The target was DNA polymerase III subunit chi from Gammaproteobacteria.

Target sequence: MTQVDFYVLQENGSLTAHAAVGRIAEKALSRGHQIFVQVKDEAAAIALHDSLWTFREASFLPHAIAGTDDGEPLVIGWDEPPVEQDDVLINTTGAVPGHFARFGRLAEIVAPDAATLEASREAWRFYRDRGYPLAKHDLS

Starting minibinder sequence: SKYEEEVQKFIEKAKEAVEKAREKLTPEDKEKLHEKVKKFWKVAIELLREEPSPEEEEELLEKLEELLEEIVEFAEEVLKR

This is the structural model for those sequences.
């Protein structure tokens, strides 16, 4: 059953969503996981792909955009994840990902603005009401 | 899983070396480093997720150390530029 973890960014913190992805992904890799990062669209995928080279947390993360991957432990995509991706899903989209239940673990990245927090509470209720294991982590 | 701490020690050593060289990495250097780190993770994931025989464990650990040395040496060469 998918384990769901919410990672909440601080309103006044210096940690960006891209840096948070890098930190979470590096930790998951060090535990032997493979990661798919769900982003909103191609532009978001390119932006994340480019920015991962700038963060200390991501300095040891070879990554590729879905469709161009060739064994990378971190794959970034905006469409339905390939069927072989079933380990760790990192969601940045703000909406419950339709394919999350295939994954062993789901990380929800939550920006601190009021609209995203409201969407996050709706997503939390969705997972809770269906009996998924839930945890919340504040990142700074 | 019983190897998580050992793999993390290898990662931290390689990460420190890469971090020092980061701002000197050309696009070509990044491609070379990408491929080396990919090979490292392929071995590391096999060690962490599989339950290898004792013989396989020794082979995987030796390979991991070799790949780590290749990464550190590459980063040190970049840093010397």
């Amino acid at each position: 059953m998918t384990q769901v973890d919410f990672y909440v960014l601080q309103e006044n913190g210096s940690l960006t969503a891209h840096a948070a992805v890098g930190r979470i992904a590096e930790k998951a890799l060090s535990r032997g996981h493979q990661i798919f990062v769900q982003v909103k669209d191609e532009a978001a995928a390119i932006a994340l792909h480019d920015s991962l080279w700038t963060f200390r947390e991501a300095s040891f993360l070879p990554h590729a955009i879905a469709g161009t991957d060739d064994g990378e432990p971190l794959v970034i995509g905006w469409d339905e994840p390939p069927v072989e991706q079933d380990d760790v899903l990192i969601n940045t989209t703000g909406a419950v990902p339709g394919h999350f239940a295939r994954f062993g673990r789901l990380a929800e990245i939550v920006a601190p603005d009021a609209a995203t927090l409201e969407a996050s509470r709706e997503a939390w209720r969705f997972y809770r009401d269906r009996g998924y294991p839930l945890a919340k982590h504040d990142l700074s | 899983s019983k190897y998580e701490e050992e793999v993390q020690k290898f990662i931290e050593k390689a990460k420190e070396a890469v971090e020092k060289a980061r701002e000197k990495l050309t696009p070509e250097d990044k491609e070379k480093l990408h491929e080396k780190v990919k090979k490292f993770w392929k071995v590391a994931i096999e060690l962490l997720r599989e339950e290898p025989s004792p013989e396989e464990e020794e082979e995987l650990l030796e390979k991991l150390e070799e790949l780590l040395e290749e990464i550190v040496e590459f980063a040190e060469e970049v840093l010397k530029r």

All structures and binding outcomes described here were predicted by computation, not measured.

## Step 1: V18W, R22W and L48T

The substitutions were V18W and R22W in the binder's first helix and L48T in its second, and the predicted verdict was neutral for binding.

V18 had only grazed target S59, whereas the much larger W18 reached target F60. R22 had hydrogen-bonded to the backbone of target W53, and W22 instead lay against target S59. L48 had rested on target R31 and G32, while the small, polar T48 formed a hydrogen bond to the G32 backbone. Elsewhere, binder E4 gained a salt bridge with target R31, but binder F40 and W41 stopped packing against target F60. Gains and losses may have cancelled, and the starting design remained the running best.

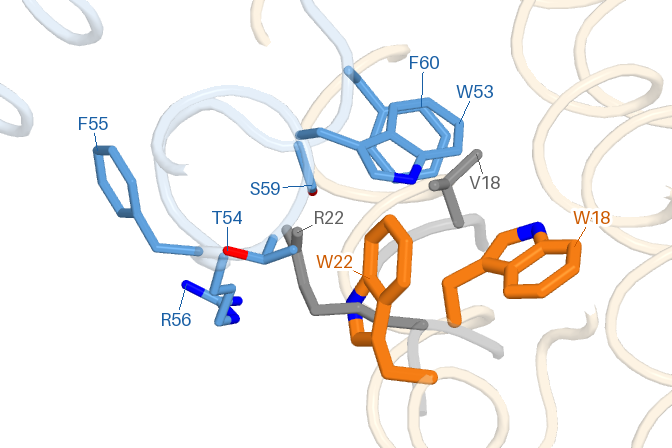
R22W and V18W near target W53, S59 and F60, with old side chains in gray, new ones in orange and target residues in blue. Throughout, dashed lines are the polar contacts of just the one model drawn; a bond that most other predictions lack is treated as absent in the text.

## Step 2: A14M and I45L

Here A14M in the first helix and I45L in the second kept predicted binding about steady.

L45 preserved the isoleucine's contact with target G32 and also reached target P73. The small A14 had sat against target F60, yet the longer M14 hardly met it. Binder I11, F40 and W41 also lost their packing on that ring, although V18 picked it up. A larger side chain thus need not make more contact, since it may rearrange the residues around it. Neither substitution was kept.

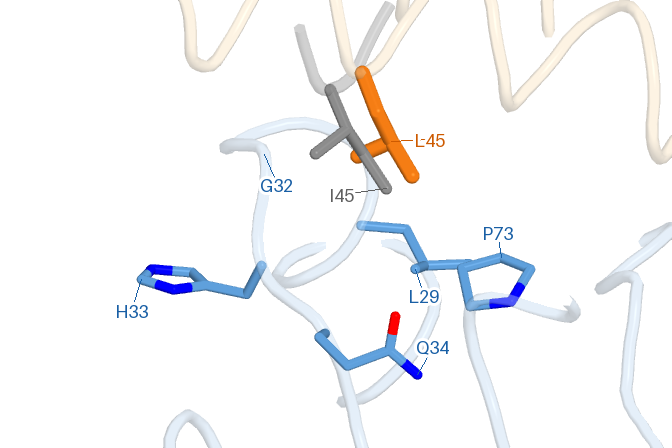
I45L beside target G32 and P73.

## Step 3: L48I

When L48I was applied to the second helix, the predicted hold on the target strengthened.

The leucine had packed against target R31 and G32, and the isoleucine shifted toward S30 and R31. Binder L33 gained contact with target W53 and binder I45 with target P73, while some contacts lapsed, including the salt bridge between binder R49 and target D87. Isoleucine is the same size as leucine but branches closer to the backbone, which may have seated the helix a little differently in this design. The variant became the running best.

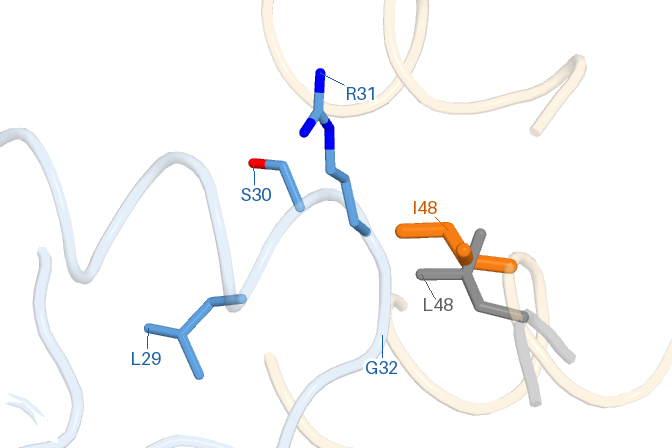
L48I beside target S30, R31 and G32.

## Step 4: I45K

Were the binder to take on I45K in its second helix, the expected result would be essentially no change in binding.

I45 had touched target G32 and P73. K45 kept only G32, while binder W41 regained P73. The hydrocarbon stem of a lysine can stand in for a nonpolar side chain if its charged tip stays in water, which may explain the tolerance. The running best retained I45.

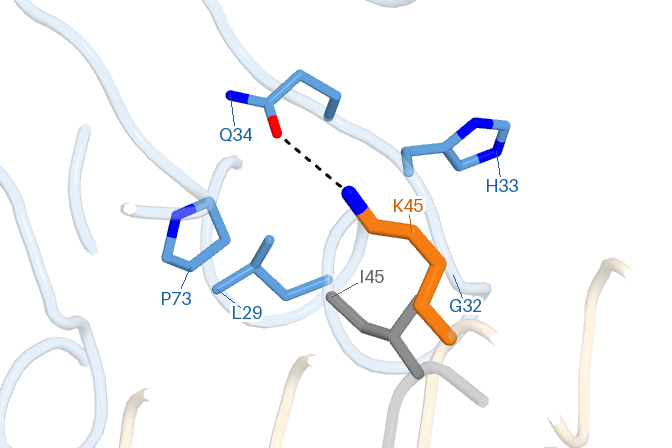
I45K near target G32 and P73.

## Step 5: L33F

The substitution was L33F in the second helix, and the predicted verdict was destabilizing for binding.

L33 had packed on target W53, and F33 touched both W53 and F60. That local gain came with losses elsewhere: the hydrogen bond from binder Q8 to target S30, the salt bridge from binder E12 to target R56, and the packing of binder H34 on target E72. The rigid ring may have nudged the binder out of position. L33 stayed.

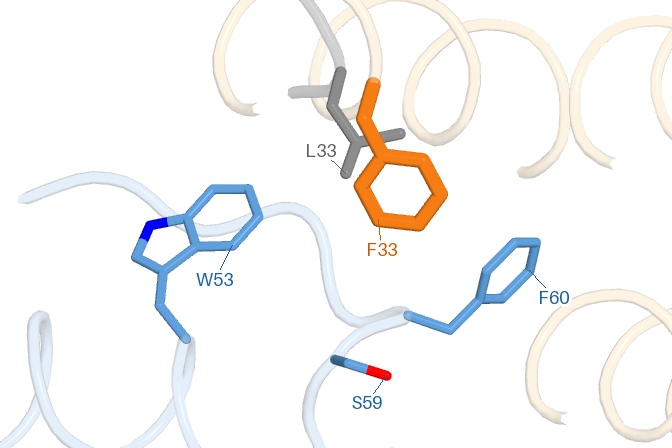
L33F near target W53, S59 and F60.

## Step 6: R22L, H34N and W41F

Here R22L in the first helix, together with H34N and W41F in the second, raised predicted binding.

In the running best, R22 had only brushed the target stretch from W53 to R56, whereas L22 settled against target S59. H34 had packed on target P62 and E72 and hydrogen-bonded to E72. The smaller N34 instead touched target W53 and hydrogen-bonded to the backbone of target H63.

F41 gave up the tryptophan's contact with target S30 and its hydrogen bond to the F60 backbone, which a phenyl ring cannot make. It still packed on target L29, F60 and P62 and added P73, a nonpolar surface well suited to an aromatic ring. No single substitution could be credited, and all three entered the running best.

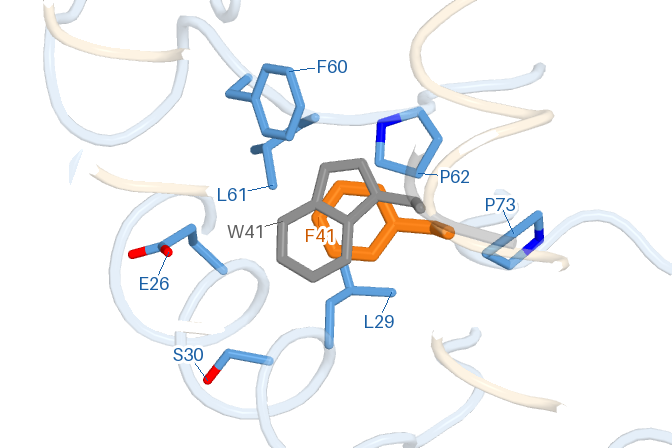
W41F among target L29, S30, F60, P62 and P73.

## Step 7: V37L and R49K

When V37L and R49K were applied to the second helix, modelled binding grew stronger.

V37 had contacted target F60, L61 and P62, and L37 kept F60 and P62. K49 still lay on target G32 but lacked the arginine's hydrogen bond to target H33 and its salt bridge with target D87. Meanwhile, binder N34 gained packing on target P62 and a hydrogen bond to target E72.

Both substituted positions lost contacts, so these alone did not explain the gain. Leucine generally favors a helix more than valine does, which may have helped. The pair was carried forward.

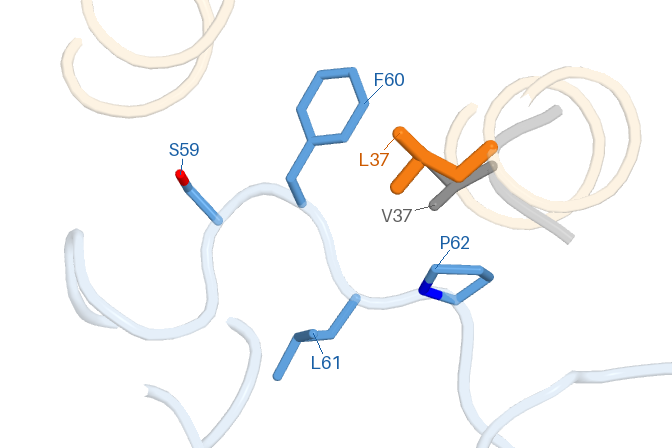
V37L beside target F60, L61 and P62.

## Step 8: A14L, F40L and I48A

Were the binder to take on A14L in the first helix with F40L and I48A in the second, the predicted result would be a large loss of binding.

A14 and F40 had both packed on target F60, but L14 scarcely reached it and L40 made no lasting target contact. A48 was likewise out of touch, where the isoleucine had covered target R31 and G32. Binder I11 and F41 also came away from F60. Uncovering that hydrophobic ring probably mattered, although the damage could not be divided among the substitutions. All were discarded.

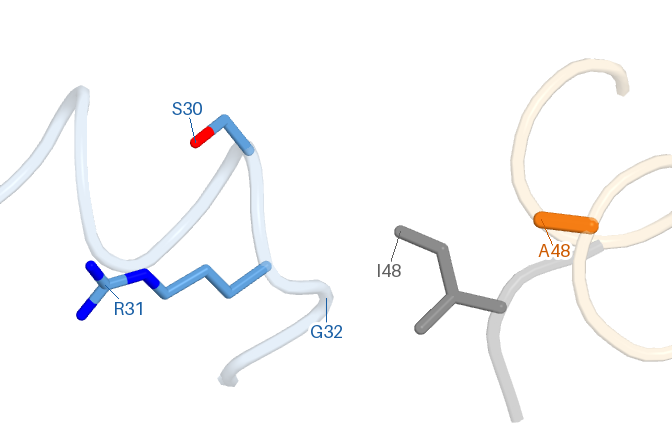
I48A near target S30, R31 and G32.

## Step 9: K38Y

The substitution was K38Y in the second helix, and the prediction was unfavorable for binding.

K38 had hydrogen-bonded to the backbone of target D70 and formed a salt bridge with target E72. Y38 kept a backbone hydrogen bond and spread over D70, G71 and E72, but being uncharged it could not make the salt bridge. Binder A14 also lost target F60, and binder K15 lost its salt bridge with target E26. This acidic target loop appeared to value a positive charge more than extra packing, and K38 was retained.

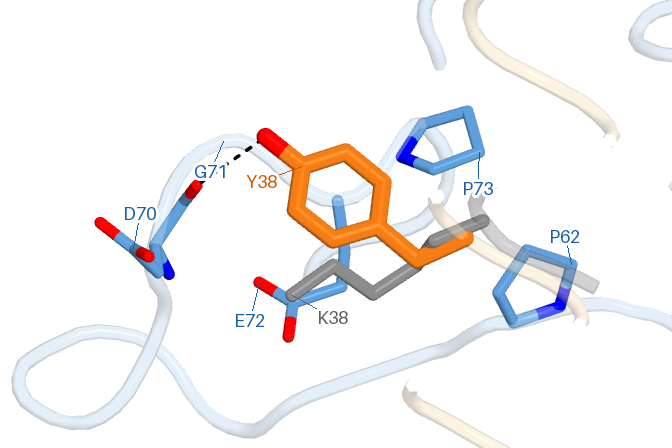
K38Y beside target D70, G71 and E72.

## Step 10: E4Q, F41L and I48V

Here E4Q in the first helix, with F41L and I48V in the second, lowered predicted binding sharply.

E4 had rested on target R31, and I48 on R31 and G32, but neither Q4 nor V48 held a steady contact. F41 had spanned target L29, F60, P62 and P73, whereas L41 reached only P62. The smaller side chains at 41 and 48 plausibly left the surface underfilled, though neither was tested alone. The running best was unchanged.

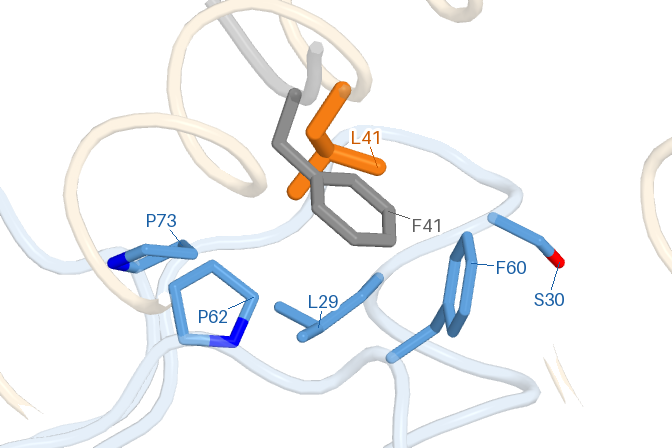
F41L near target L29, F60, P62 and P73.

## Step 11: Q8Y and L25N

When Q8Y in the first helix and L25N in the following loop were applied, predicted binding weakened greatly.

Q8 had both packed on target S30 and hydrogen-bonded to it, while the bulkier Y8 only skimmed S30 and R31. L25 had lightly touched target W53, and the polar N25 had no stable contact. Binder E4, A14 and K15 lost interactions too, suggesting that the first helix had shifted. Either substitution could have been responsible, and both were dropped.

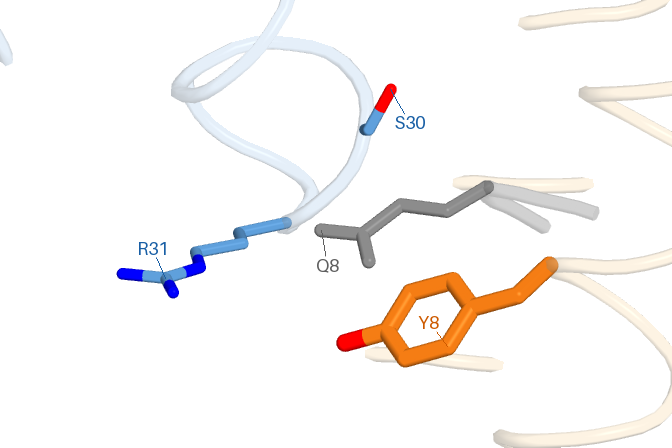
Q8Y beside target S30 and R31.

## Step 12: E12D

Were the binder to take on E12D in its first helix, binding would be expected to stay about the same.

E12 had formed a salt bridge with target R56 but also sat near the like charge of target E26. The shorter D12 did neither. Removing an attraction and a repulsion together may have left little net effect, and the running best kept E12.

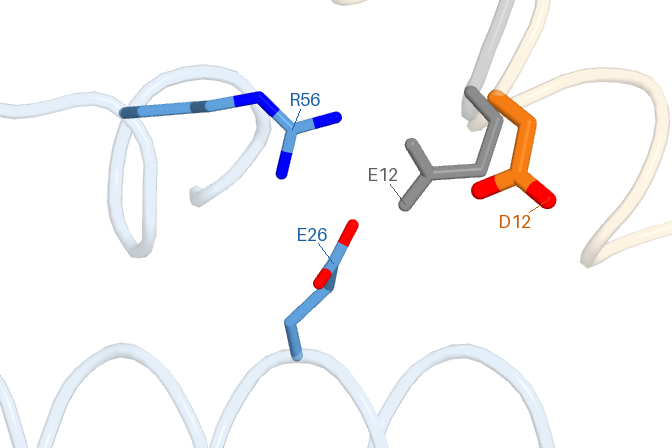
E12D near target E26 and R56.

## Step 13: E16D

The substitution was E16D, one turn further along the first helix, and the predicted verdict was stabilizing for binding.

E16 had made only marginal contact with target R56, whereas D16 formed a salt bridge with it. The shorter side chain apparently placed its carboxylate better against the arginine, outweighing the loss of contact between binder F41 and target P73. The same chemical swap as in the previous step thus had a different effect in different surroundings. This variant became the running best.

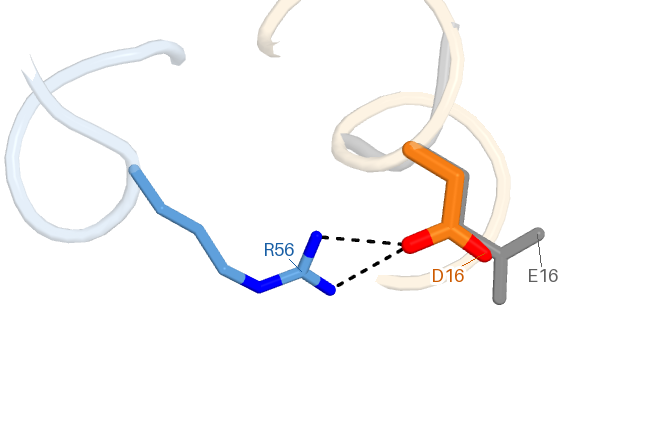
E16D beside target R56.

## Step 14: E6K, E57Q and E58K

Here E6K in the binder's first helix, with E57Q and E58K in its third, left computed binding roughly level.

None of these positions had a steady target contact before or after. Even a sizeable shift toward positive charge seemed to matter little away from the interface. The substitutions were not kept.

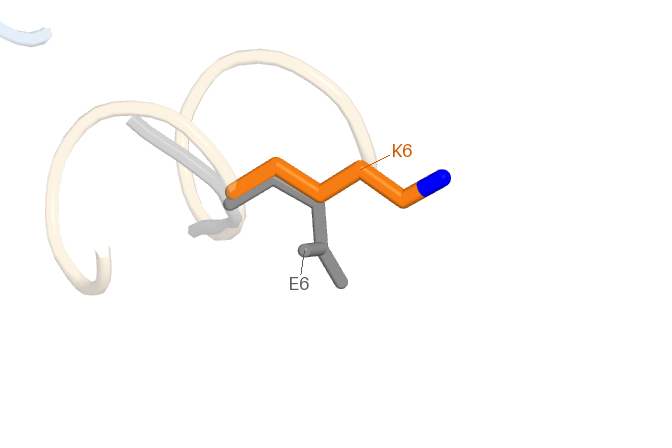
E6K, with no target residue close enough to be drawn.

## Step 15: E4K and I48L

When E4K in the first helix and I48L in the second were applied, predicted binding persisted nearly unchanged.

K4 lost the glutamate's contact with target R31, as might be expected of two positive side chains. L48 packed on target R31 and G32, where I48 had by then touched only R31. Binder V7 and Q8 stopped packing on target S30, and Q8 moved its hydrogen bond to that residue's backbone. The earlier advantage of isoleucine may have depended on context, or E4K may have masked it. The running best kept E4 and I48.

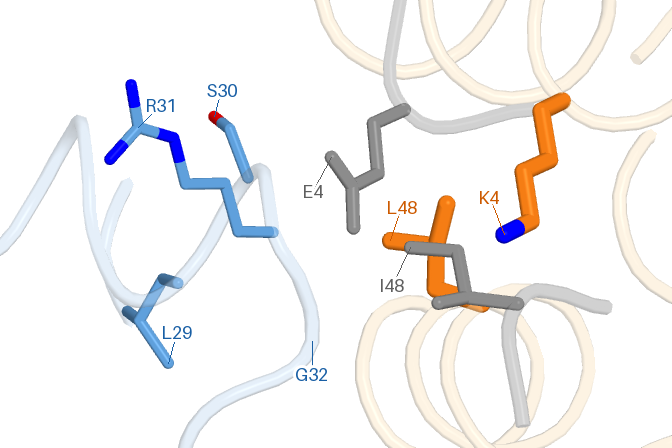
I48L and E4K near target S30, R31 and G32.

## Step 16: L22P

Were the binder to take on L22P in its first helix, the modelled result would be a severe loss of binding.

In the running best, L22 nestled against target W53, T54, F55 and S59. P22 held none of these, and binder A14 and F40 also lost target F60. Proline has little reach and lacks the backbone NH needed for helical hydrogen bonding, so it may have both vacated the site and distorted the helix. L22 stayed.

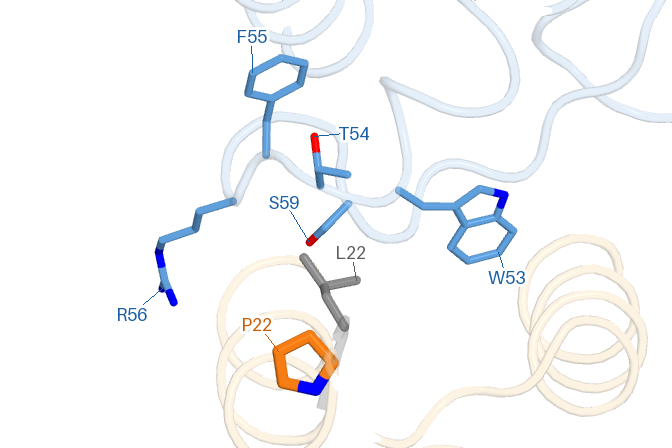
L22P near target W53, T54, F55 and S59.

## Step 17: L22K

The substitution was L22K, and the predicted verdict was strongly destabilizing for binding.

K22 made a hydrogen bond to the backbone of target T54 but lost the leucine's packing on W53, T54, F55 and S59. Lysine fits readily into helices, so this result pointed to the value of the nonpolar packing itself. That reading also fitted the earlier replacement of R22 by leucine in a favorable combination. The leucine was again retained.

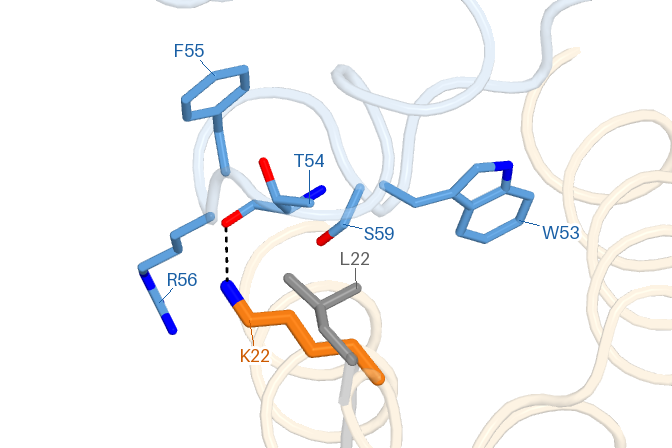
L22K near target W53, T54, F55 and S59.

## Step 18: E23K and K24R

Here E23K and K24R, near the end of the first helix, kept expected binding about where it was.

Neither position held a steady target contact in either form. Contacts shifted elsewhere, with binder E12 and K15 gaining interactions at target R56 and E57 while binder E4, V7 and Q8 lost some at target S30 and R31. These shifts may have offset each other, and the pair was not adopted.

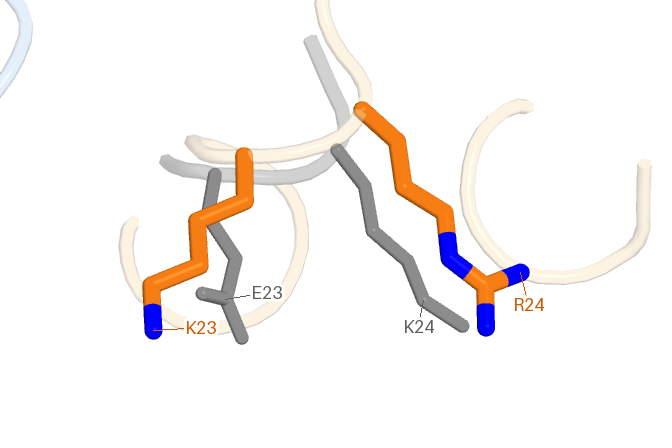
E23K and K24R, with no target residue close enough to be drawn.

## The final design

The best design overall came from step 13 and carried E16D, R22L, H34N, V37L, W41F, L48I and R49K. It was predicted to bind far better than the starting design, with a confidently modelled interface.

Final sequence: SKYEEEVQKFIEKAKDAVEKALEKLTPEDKEKLNEKLKKFFKVAIELIKEEPSPEEEEELLEKLEELLEEIVEFAEEVLKR

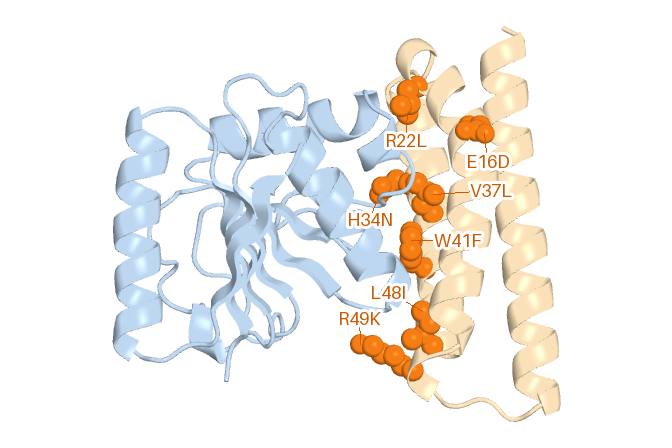
The final complex, with the target in pale blue, the binder in pale orange and the side chains that differ from the start as orange spheres.

## What the target wanted from a binder

The predictions favored a close nonpolar fit around target F60, supplied by binder I11, A14, L37, F40, F41 and I71, with the aromatic F41 also covering target L29 and P62. They favored leucine at binder 22, against target W53 to F55 and S59, and leucine at binder 33, against W53. Isoleucine or leucine suited binder 48, beside target R31.

Around this core, the models favored well-placed polar groups: binder Q8 at target S30, binder N34 at target E72 and the H63 backbone, the positive binder K38 at the acidic loop from D70 to E72, and the negative binder D16 at target R56.

The changes to avoid, by these predictions, were proline or lysine at binder 22, phenylalanine at 33 and tyrosine at 38. Combinations that shrank F40 or F41 along with I48 also fared badly, as did Q8Y with L25N. Extra contact at the substituted residue was a poor guide on its own, and the favored designs kept the rest of the interface largely in place.